The binder covers a surface of the DUF2442 domain-containing protein from Treponema that runs from the N-terminal helices, across several loops, to a strand and its flanking helices near the C terminus. Aromatic and charged side chains lie close together here. All structures and outcomes below are computed, and none has been measured.

The target sequence is MPNTVEYYISKGFDSKAASYFASGRRKPVNVVPQDSFRLIITFDNNEKRLLDMSSYIQKGNVYYILSDKSIFNRCYIDSDGSVCWDKDPNIDSEKDWSNKIDIGADNCYLESKALC

The starting binder, a minibinder of 89 residues, is MTKEELEKELEKFKKYYRIALKGGGDVSLDEYVEAAEAIFEIIEKIAENAKDAELKKELRSYKKALASLNVSFQILEALSDVIEKVINQ

A model of the two together, with the target as the first chain:
Amino acid sequence: MPNTVEYYISKGFDSKAASYFASGRRKPVNVVPQDSFRLIITFDNNEKRLLDMSSYIQKGNVYYILSDKSIFNRCYIDSDGSVCWDKDPNIDSEKDWSNKIDIGADNCYLESKALC
Amino acid sequence: MTKEELEKELEKFKKYYRIALKGGGDVSLDEYVEAAEAIFEIIEKIAENAKDAELKKELRSYKKALASLNVSFQILEALSDVIEKVINQ
Repeated sequence: MPNTVEYYISKGFDSKAASYFASGRRKPVNVVPQDSFRLIITFDNNEKRLLDMSSYIQKGNVYYILSDKSIFNRCYIDSDGSVCWDKDPNIDSEKDWSNKIDIGADNCYLESKALC
Repeated sequence: MTKEELEKELEKFKKYYRIALKGGGDVSLDEYVEAAEAIFEIIEKIAENAKDAELKKELRSYKKALASLNVSFQILEALSDVIEKVINQ
């Protein structure tokens, strides 16, 4: 049956992703960088959540470039609701996608924690 | 599979990865799920044809990442590069 956890698992998603899809998607509308590689993300329902990027920022990981705080602090949200960074601030990532580091909207919600 | 058949799978992957990259915003959930399912199938076909155990392991790790919604341009480009390595093995 469509829109069930079982449906999305049958499509190849893990149980956490499947539960998220079955419960409804959320889109980031604002992001604020914090200390210790954390982000406060506001979603389209006004929910604010904390995303801890420290586990992503490891040697050999595509996100390792964000260990440079000057890059990390220049986070933004693109038109698709993804949280993004530009590797080179002088290159337009909308014209050259290889310059873009991103975390998709669904992943931002799935991996974040509610603020009290 | 032959080299030509693997090249055809790479073409299918490139068709779907643009949709997968656009997830969340402009792409409906149904469109995203269809693209992801197609990509999962492509990854398995490529992995079954990889002679190098490290490439096979890498392909499976990308499939796992996509299954948990860890999708980015960087990840999809890295996956494309691994598929090309299998084609040219």

Mutations are always in the binder, and each trial is built on and compared with the best design so far.

The first trial combines L21M, L29V and L69N. Leu21 rests on the target's Trp97, Leu29 on its Tyr8, Phe21 and Arg25, and Leu69 on its Phe13, Ala17, Tyr20, Phe21 and Leu110. The variant is predicted to bind less tightly. Met21 makes no steady contact, Val29 loses Phe21, and Asn69 hydrogen-bonds to the target's Asn107 but keeps only Phe21 and Leu110 of its old partners. The combined loss of nonpolar contact may be responsible.

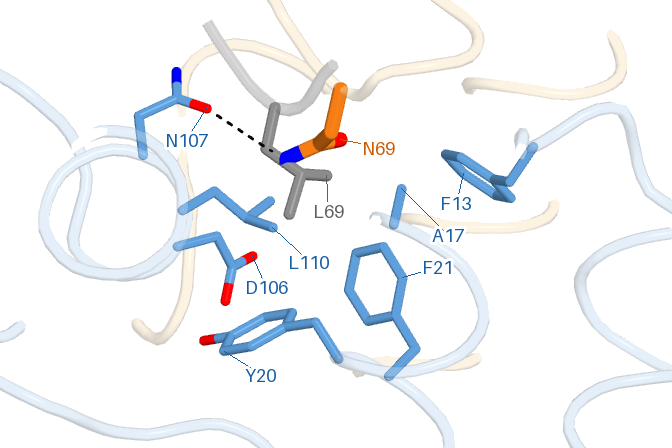
L69N is shown with the old side chain in gray, the new in orange and target residues, including Phe13, Phe21 and Asn107, in blue. Throughout, dashed lines are the polar contacts of just the one model drawn; the text counts only contacts that most of the models share.

The second trial changes Leu29 again, along with Arg18, which grazes the target's Trp97, and Ser68, which grazes its Asp14, Ala17, Asn107 and Leu110. If we introduce R18Q, L29Y and S68I, we expect looser binding. Tyr29 hydrogen-bonds to the backbone of the target's Arg25 but leaves Tyr8, and Ile68 packs against its Asp14. Gln18 and Leu21 both lose Trp97, so the new contacts may not repay the losses.

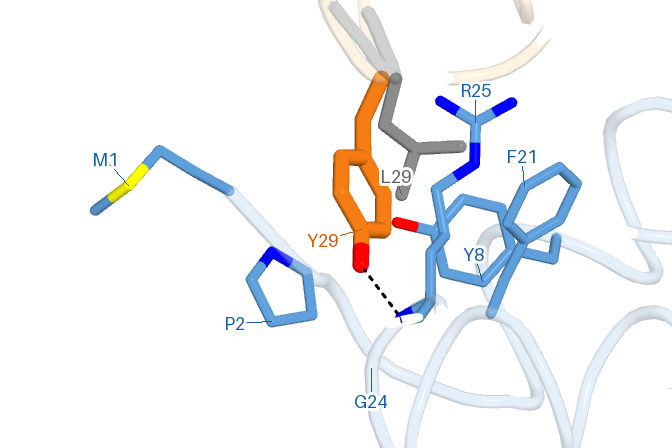
L29Y is shown with the target's Met1, Tyr8, Phe21 and Arg25.

G24L, S68L and L69K alter Ser68, Leu69 and a loop glycine lying near the target's Arg25, Asp80, Ala105 and Asp106. For this variant, predicted binding falls sharply, and no reliable complex emerges. Crowding by the leucines or a charge on the aromatic patch could explain this.

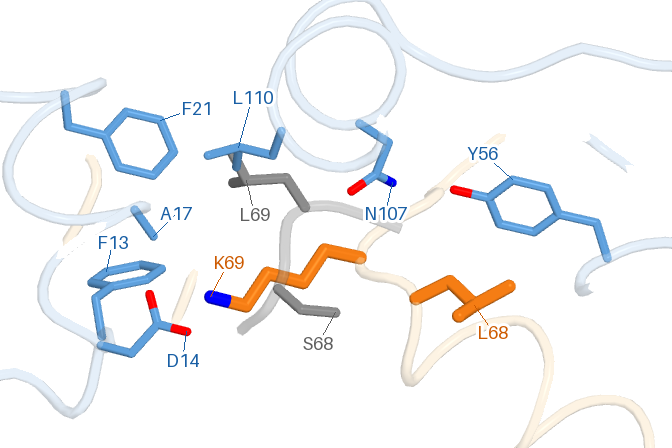
L69K and S68L are shown with the target's Phe13, Asp14, Phe21 and Leu110.

The next trial makes Y32H, E37D and A67L. Tyr32 lies on the target's Phe13 and Phe21, Glu37 forms a salt bridge with its Lys11, and Ala67 touches its Phe13 while pairing backbones with Asp14. The variant is expected to bind far less tightly. Its placement is uncertain, leaving no contacts to explain the loss.

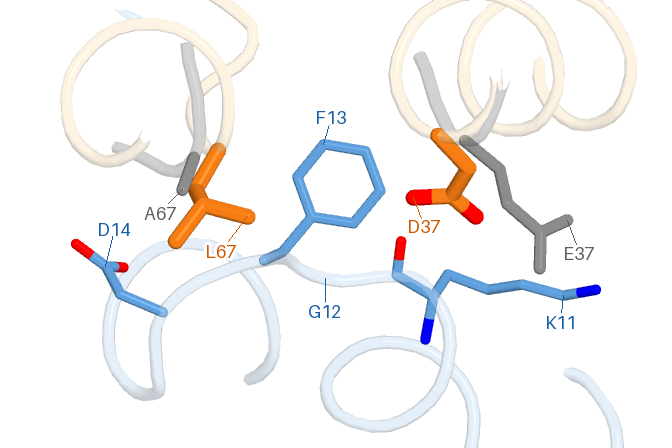
A67L and E37D, laid onto the earlier design's pose, are shown with the target's Lys11, Phe13 and Asp14.

K22Q and L29Y replace the lysine that forms a salt bridge with the target's Asp80 and the leucine on its Tyr8, Phe21 and Arg25. With both, the prediction is looser binding. Tyr29 keeps all these partners and adds Pro2 and a hydrogen bond to the Arg25 backbone, whereas Gln22 only brushes Asp80. Either the lost charge pair or the ring's bulk may be costly.

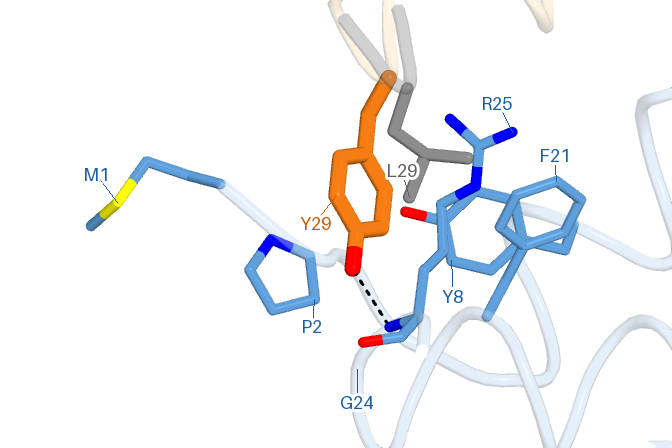
L29Y is shown with the target's Pro2, Tyr8, Phe21 and Arg25.

L29W and A36M enlarge the same leucine and an alanine that sits on the target's Phe13. Predicted binding weakens. Trp29 hydrogen-bonds to the target's Tyr8 and Met36 stays on Phe13, but the binder's Tyr32 loses that ring, suggesting that larger residues displace a neighbour.

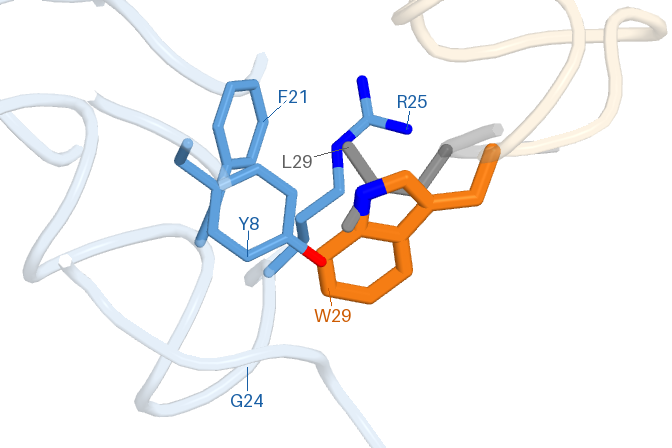
L29W is shown with the target's Tyr8, Phe21, Gly24 and Arg25.

K22F and A67F put rings in place of the binder residues that meet the target's Asp80 and Phe13. This variant should, by the calculation, bind less tightly. Phe22 trades the salt bridge for the target's Trp97, and Phe67 keeps its backbone bond while spreading onto Gly12. The binder's Leu21, Ala36 and Phe40 lose Trp97, Phe13 and Lys11 respectively, again suggesting displacement.

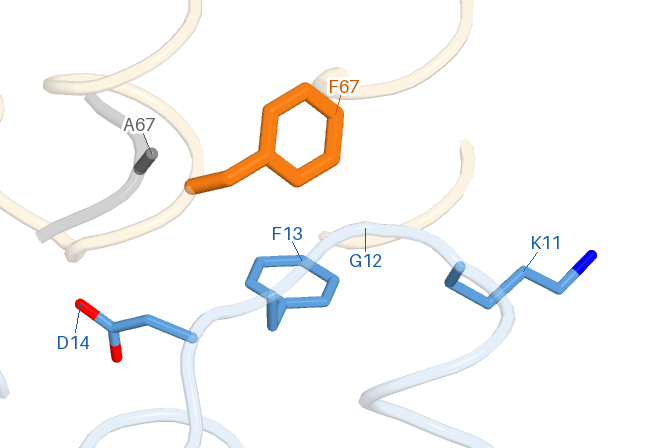
A67F is shown with the target's Lys11, Gly12, Phe13 and Asp14.

Another trial changes Glu37, the partner of the target's Lys11, together with Phe40, which covers its Lys11, Gly12 and Phe13, and the lightly engaged Ser68. If we introduce E37K, F40I and S68T, we expect much looser binding. No dependable pose results, though repulsion between Lys37 and the target's Lys11 is a plausible contributor.

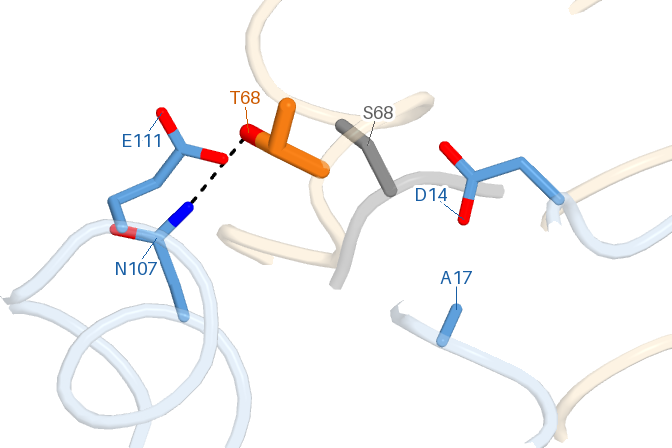
S68T is shown with the target's Asp14, Ala17, Asn107 and Glu111.

R18V, K22A and L66K remove a light touch on the target's Trp97, the salt bridge to Asp80 and a light touch on Phe13. Computed binding drops steeply. The binder finds no convincing position, and the few contacts at stake do not readily explain so large a loss.

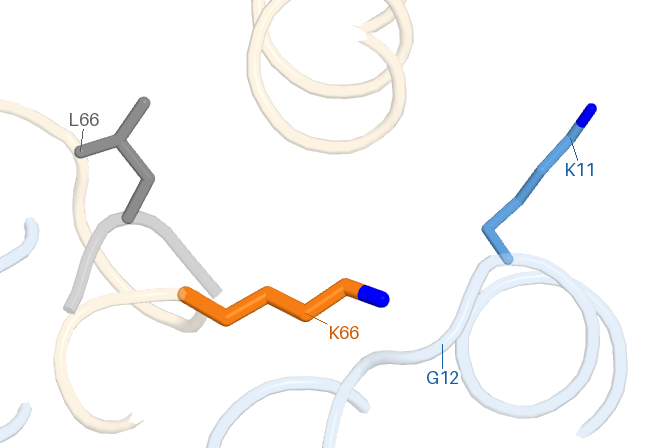
L66K is shown with the target's Lys11 and Gly12.

A67F returns beside the target's Phe13, now with Q74E. Gln74 packs against the target's Val62 and Ile101 and hydrogen-bonds to its Lys100 backbone. The variant is predicted to bind far less tightly. The contacts lost in the earlier A67F variant vanish again, and Glu74 merely grazes the target's Gly60. Glutamate cannot donate a hydrogen bond and is costly to bury, which may explain the deeper fall.

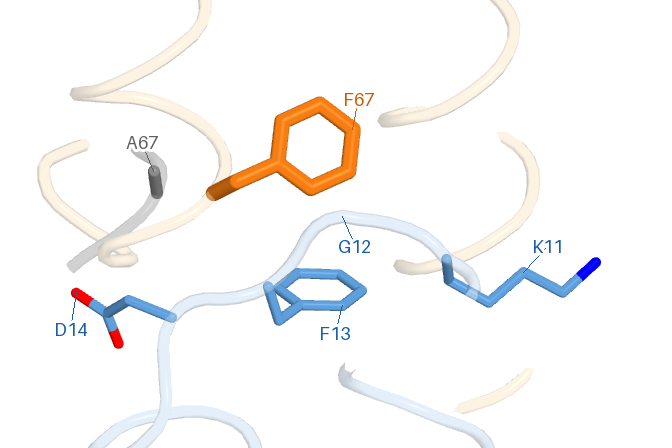
A67F is shown with the target's Lys11, Gly12, Phe13 and Asp14.

The following trial changes Gln74 along with Asp26, which lies near the like charge of the target's Asp80. With D26E and Q74T, we expect steady binding, so neither is kept. Glu26 has no lasting contact, while Thr74 retains the target's Val62 and hydrogen-bonds to its Asp102. A neutral polar residue can apparently find other partners here.

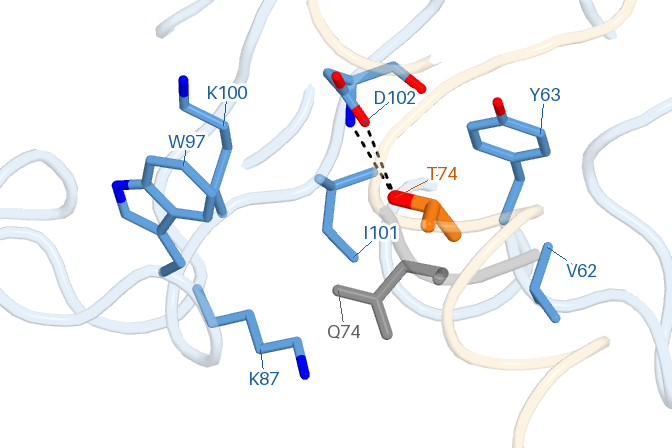
Q74T is shown with the target's Val62, Lys100, Ile101 and Asp102.

S28K and Y32H replace a serine at the edge of the target's Arg25 and the tyrosine on its Phe13 and Phe21. Predicted binding persists at about the same strength, and the starting design stays. Lys28 remains peripheral, while His32 exchanges aromatic packing for a hydrogen bond to Arg25. Y32H alone therefore seems unlikely to explain the earlier collapse with E37D and A67L.

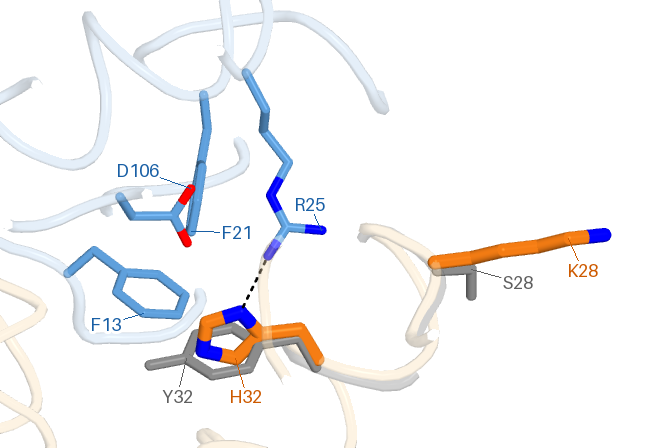
Y32H and S28K are shown with the target's Phe13, Phe21 and Arg25.

The next trial makes G25S, E37L and L76Y. Gly25 pairs backbones with the target's Asp80, Glu37 forms its bridge to Lys11, and Leu76 has no steady contact. The variant is expected to bind more tightly and becomes the best design so far, carrying all three forward. Ser25 only skims the target's Lys27, Ser79 and Asp80, Leu37 packs against Lys11, and Tyr76 makes no steady contact. The binder's Tyr32 gains Arg25, but Leu21, Leu29 and Val33 each lose a partner. These contacts do not explain the gain, though the Lys11 salt bridge appears dispensable.

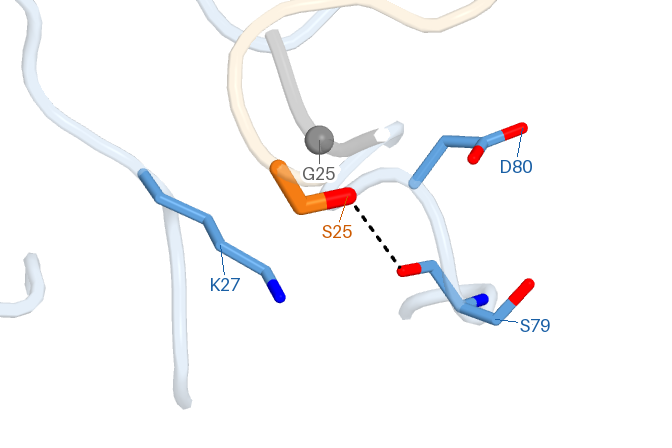
G25S is shown with the target's Lys27, Ser79 and Asp80.

In this new background, Leu69 covers the aromatic patch and the target's Asp106, and Gln74 still meets its Val62, Lys100 and Ile101. If we introduce L69Q and Q74V, the prediction is much looser binding. No credible complex forms, perhaps because valine lacks a hydrogen-bonding side chain or because glutamine suits the patch poorly.

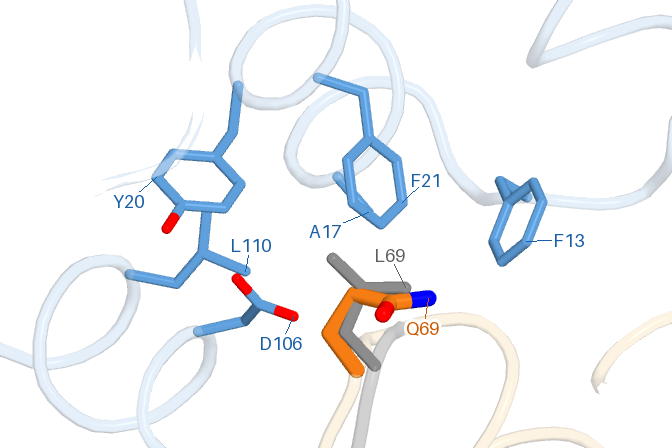
L69Q is shown with the target's Phe13, Tyr20, Phe21 and Leu110.

L69G and N70T change that leucine and its neighbour Asn70, which just reaches the target's Asn107. Predicted binding shrinks greatly. Gly69 leaves the aromatic rings, Thr70 hydrogen-bonds to Asn107, and the binder's Gly23 and Tyr32 lose the target's Arg25. Although Leu29 and Val33 regain their partners, the lost packing may be insufficiently compensated.

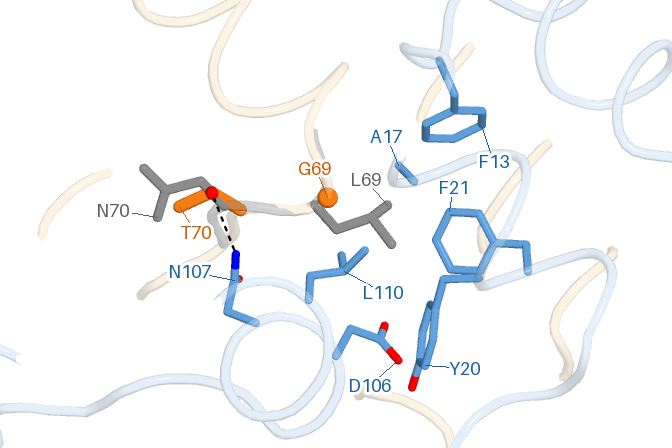
L69G and N70T are shown with the target's Phe13, Phe21, Asn107 and Leu110.

L69G is then paired with F73R. Phe73 rests on the target's Trp97 and hydrogen-bonds through its backbone to Asp102. The variant is predicted to bind more tightly, and both mutations join the best design so far. Gly69 again makes little contact, but Arg73 keeps Phe73's interactions and adds a salt bridge to Asp102, a hydrogen bond to the Trp97 backbone and packing against Lys100, despite their like charges. The binder's Leu21, Leu29 and Val33 recover their lost partners. The contrast with the preceding trial points to arginine, although F73R is never tested alone.

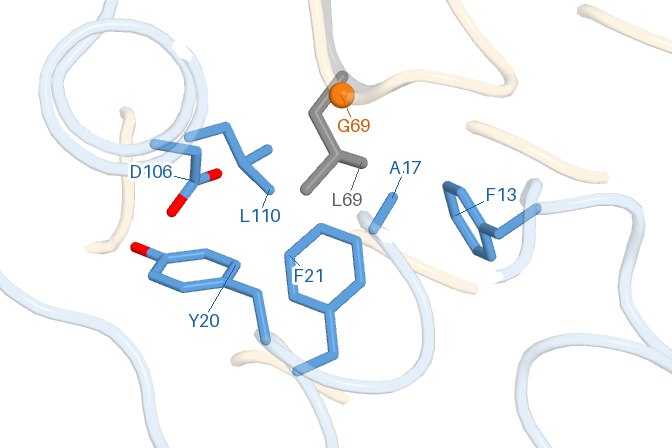
L69G is shown with the target's Phe13, Ala17, Phe21 and Leu110.

L29E and N70D place acids where Leu29 meets the target's Tyr8, Phe21 and Arg25 and where Asn70 now hydrogen-bonds to its Asn107. We expect steady binding, and neither is kept. Glu29 leaves the rings but bonds to the Arg25 backbone, and Asp70 packs on Asn107 without the hydrogen bond. Gains and losses elsewhere may balance, and leucine is apparently not essential at position 29.

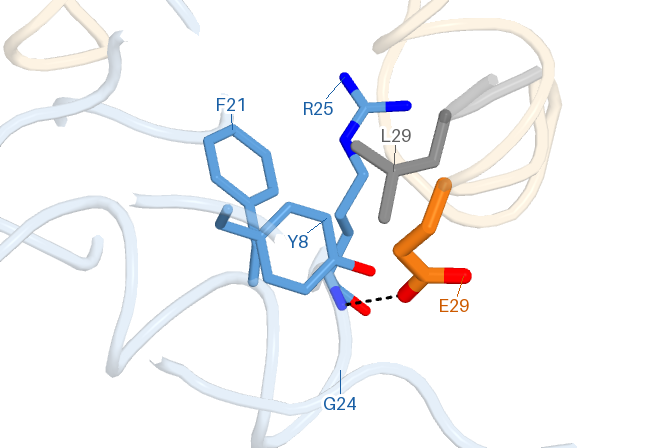
L29E is shown with the target's Tyr8, Phe21, Gly24 and Arg25.

The best design overall carries G25S, E37L, L69G, F73R and L76Y. It is predicted to bind far more tightly than the start, with a confidently modelled interface in which Ser25 bonds to the target's Ser79 backbone and Tyr76 rests on its Trp97.

Its sequence is MTKEELEKELEKFKKYYRIALKGGSDVSLDEYVEAALAIFEIIEKIAENAKDAELKKELRSYKKALASGNVSRQIYEALSDVIEKVINQ

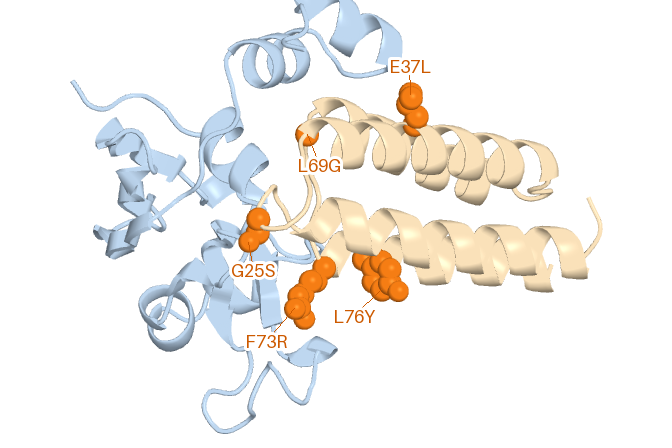
The final complex is shown with the target in pale blue, the binder in pale orange and side chains that differ from the start as orange spheres.

The predictions favor a binder that covers the target's Tyr8, Lys11, Phe13 and Phe21 with the largely nonpolar face formed by its Leu29, Tyr32, Val33, Ala36, Leu37 and Phe40, and that holds a small residue at position 67 against the Asp14 backbone. Across the site, they favor arginine at binder position 73, bridging the target's Trp97 and Asp102, and a neutral hydrogen-bonding side chain at 74. Glycine can replace Leu69 when Arg73 accompanies it. Choices to avoid, all judged only in combination, are added bulk at binder positions 29, 36 and 67, lysine at 37, replacement of Lys22, polar side chains at 69, and glutamate or valine at 74.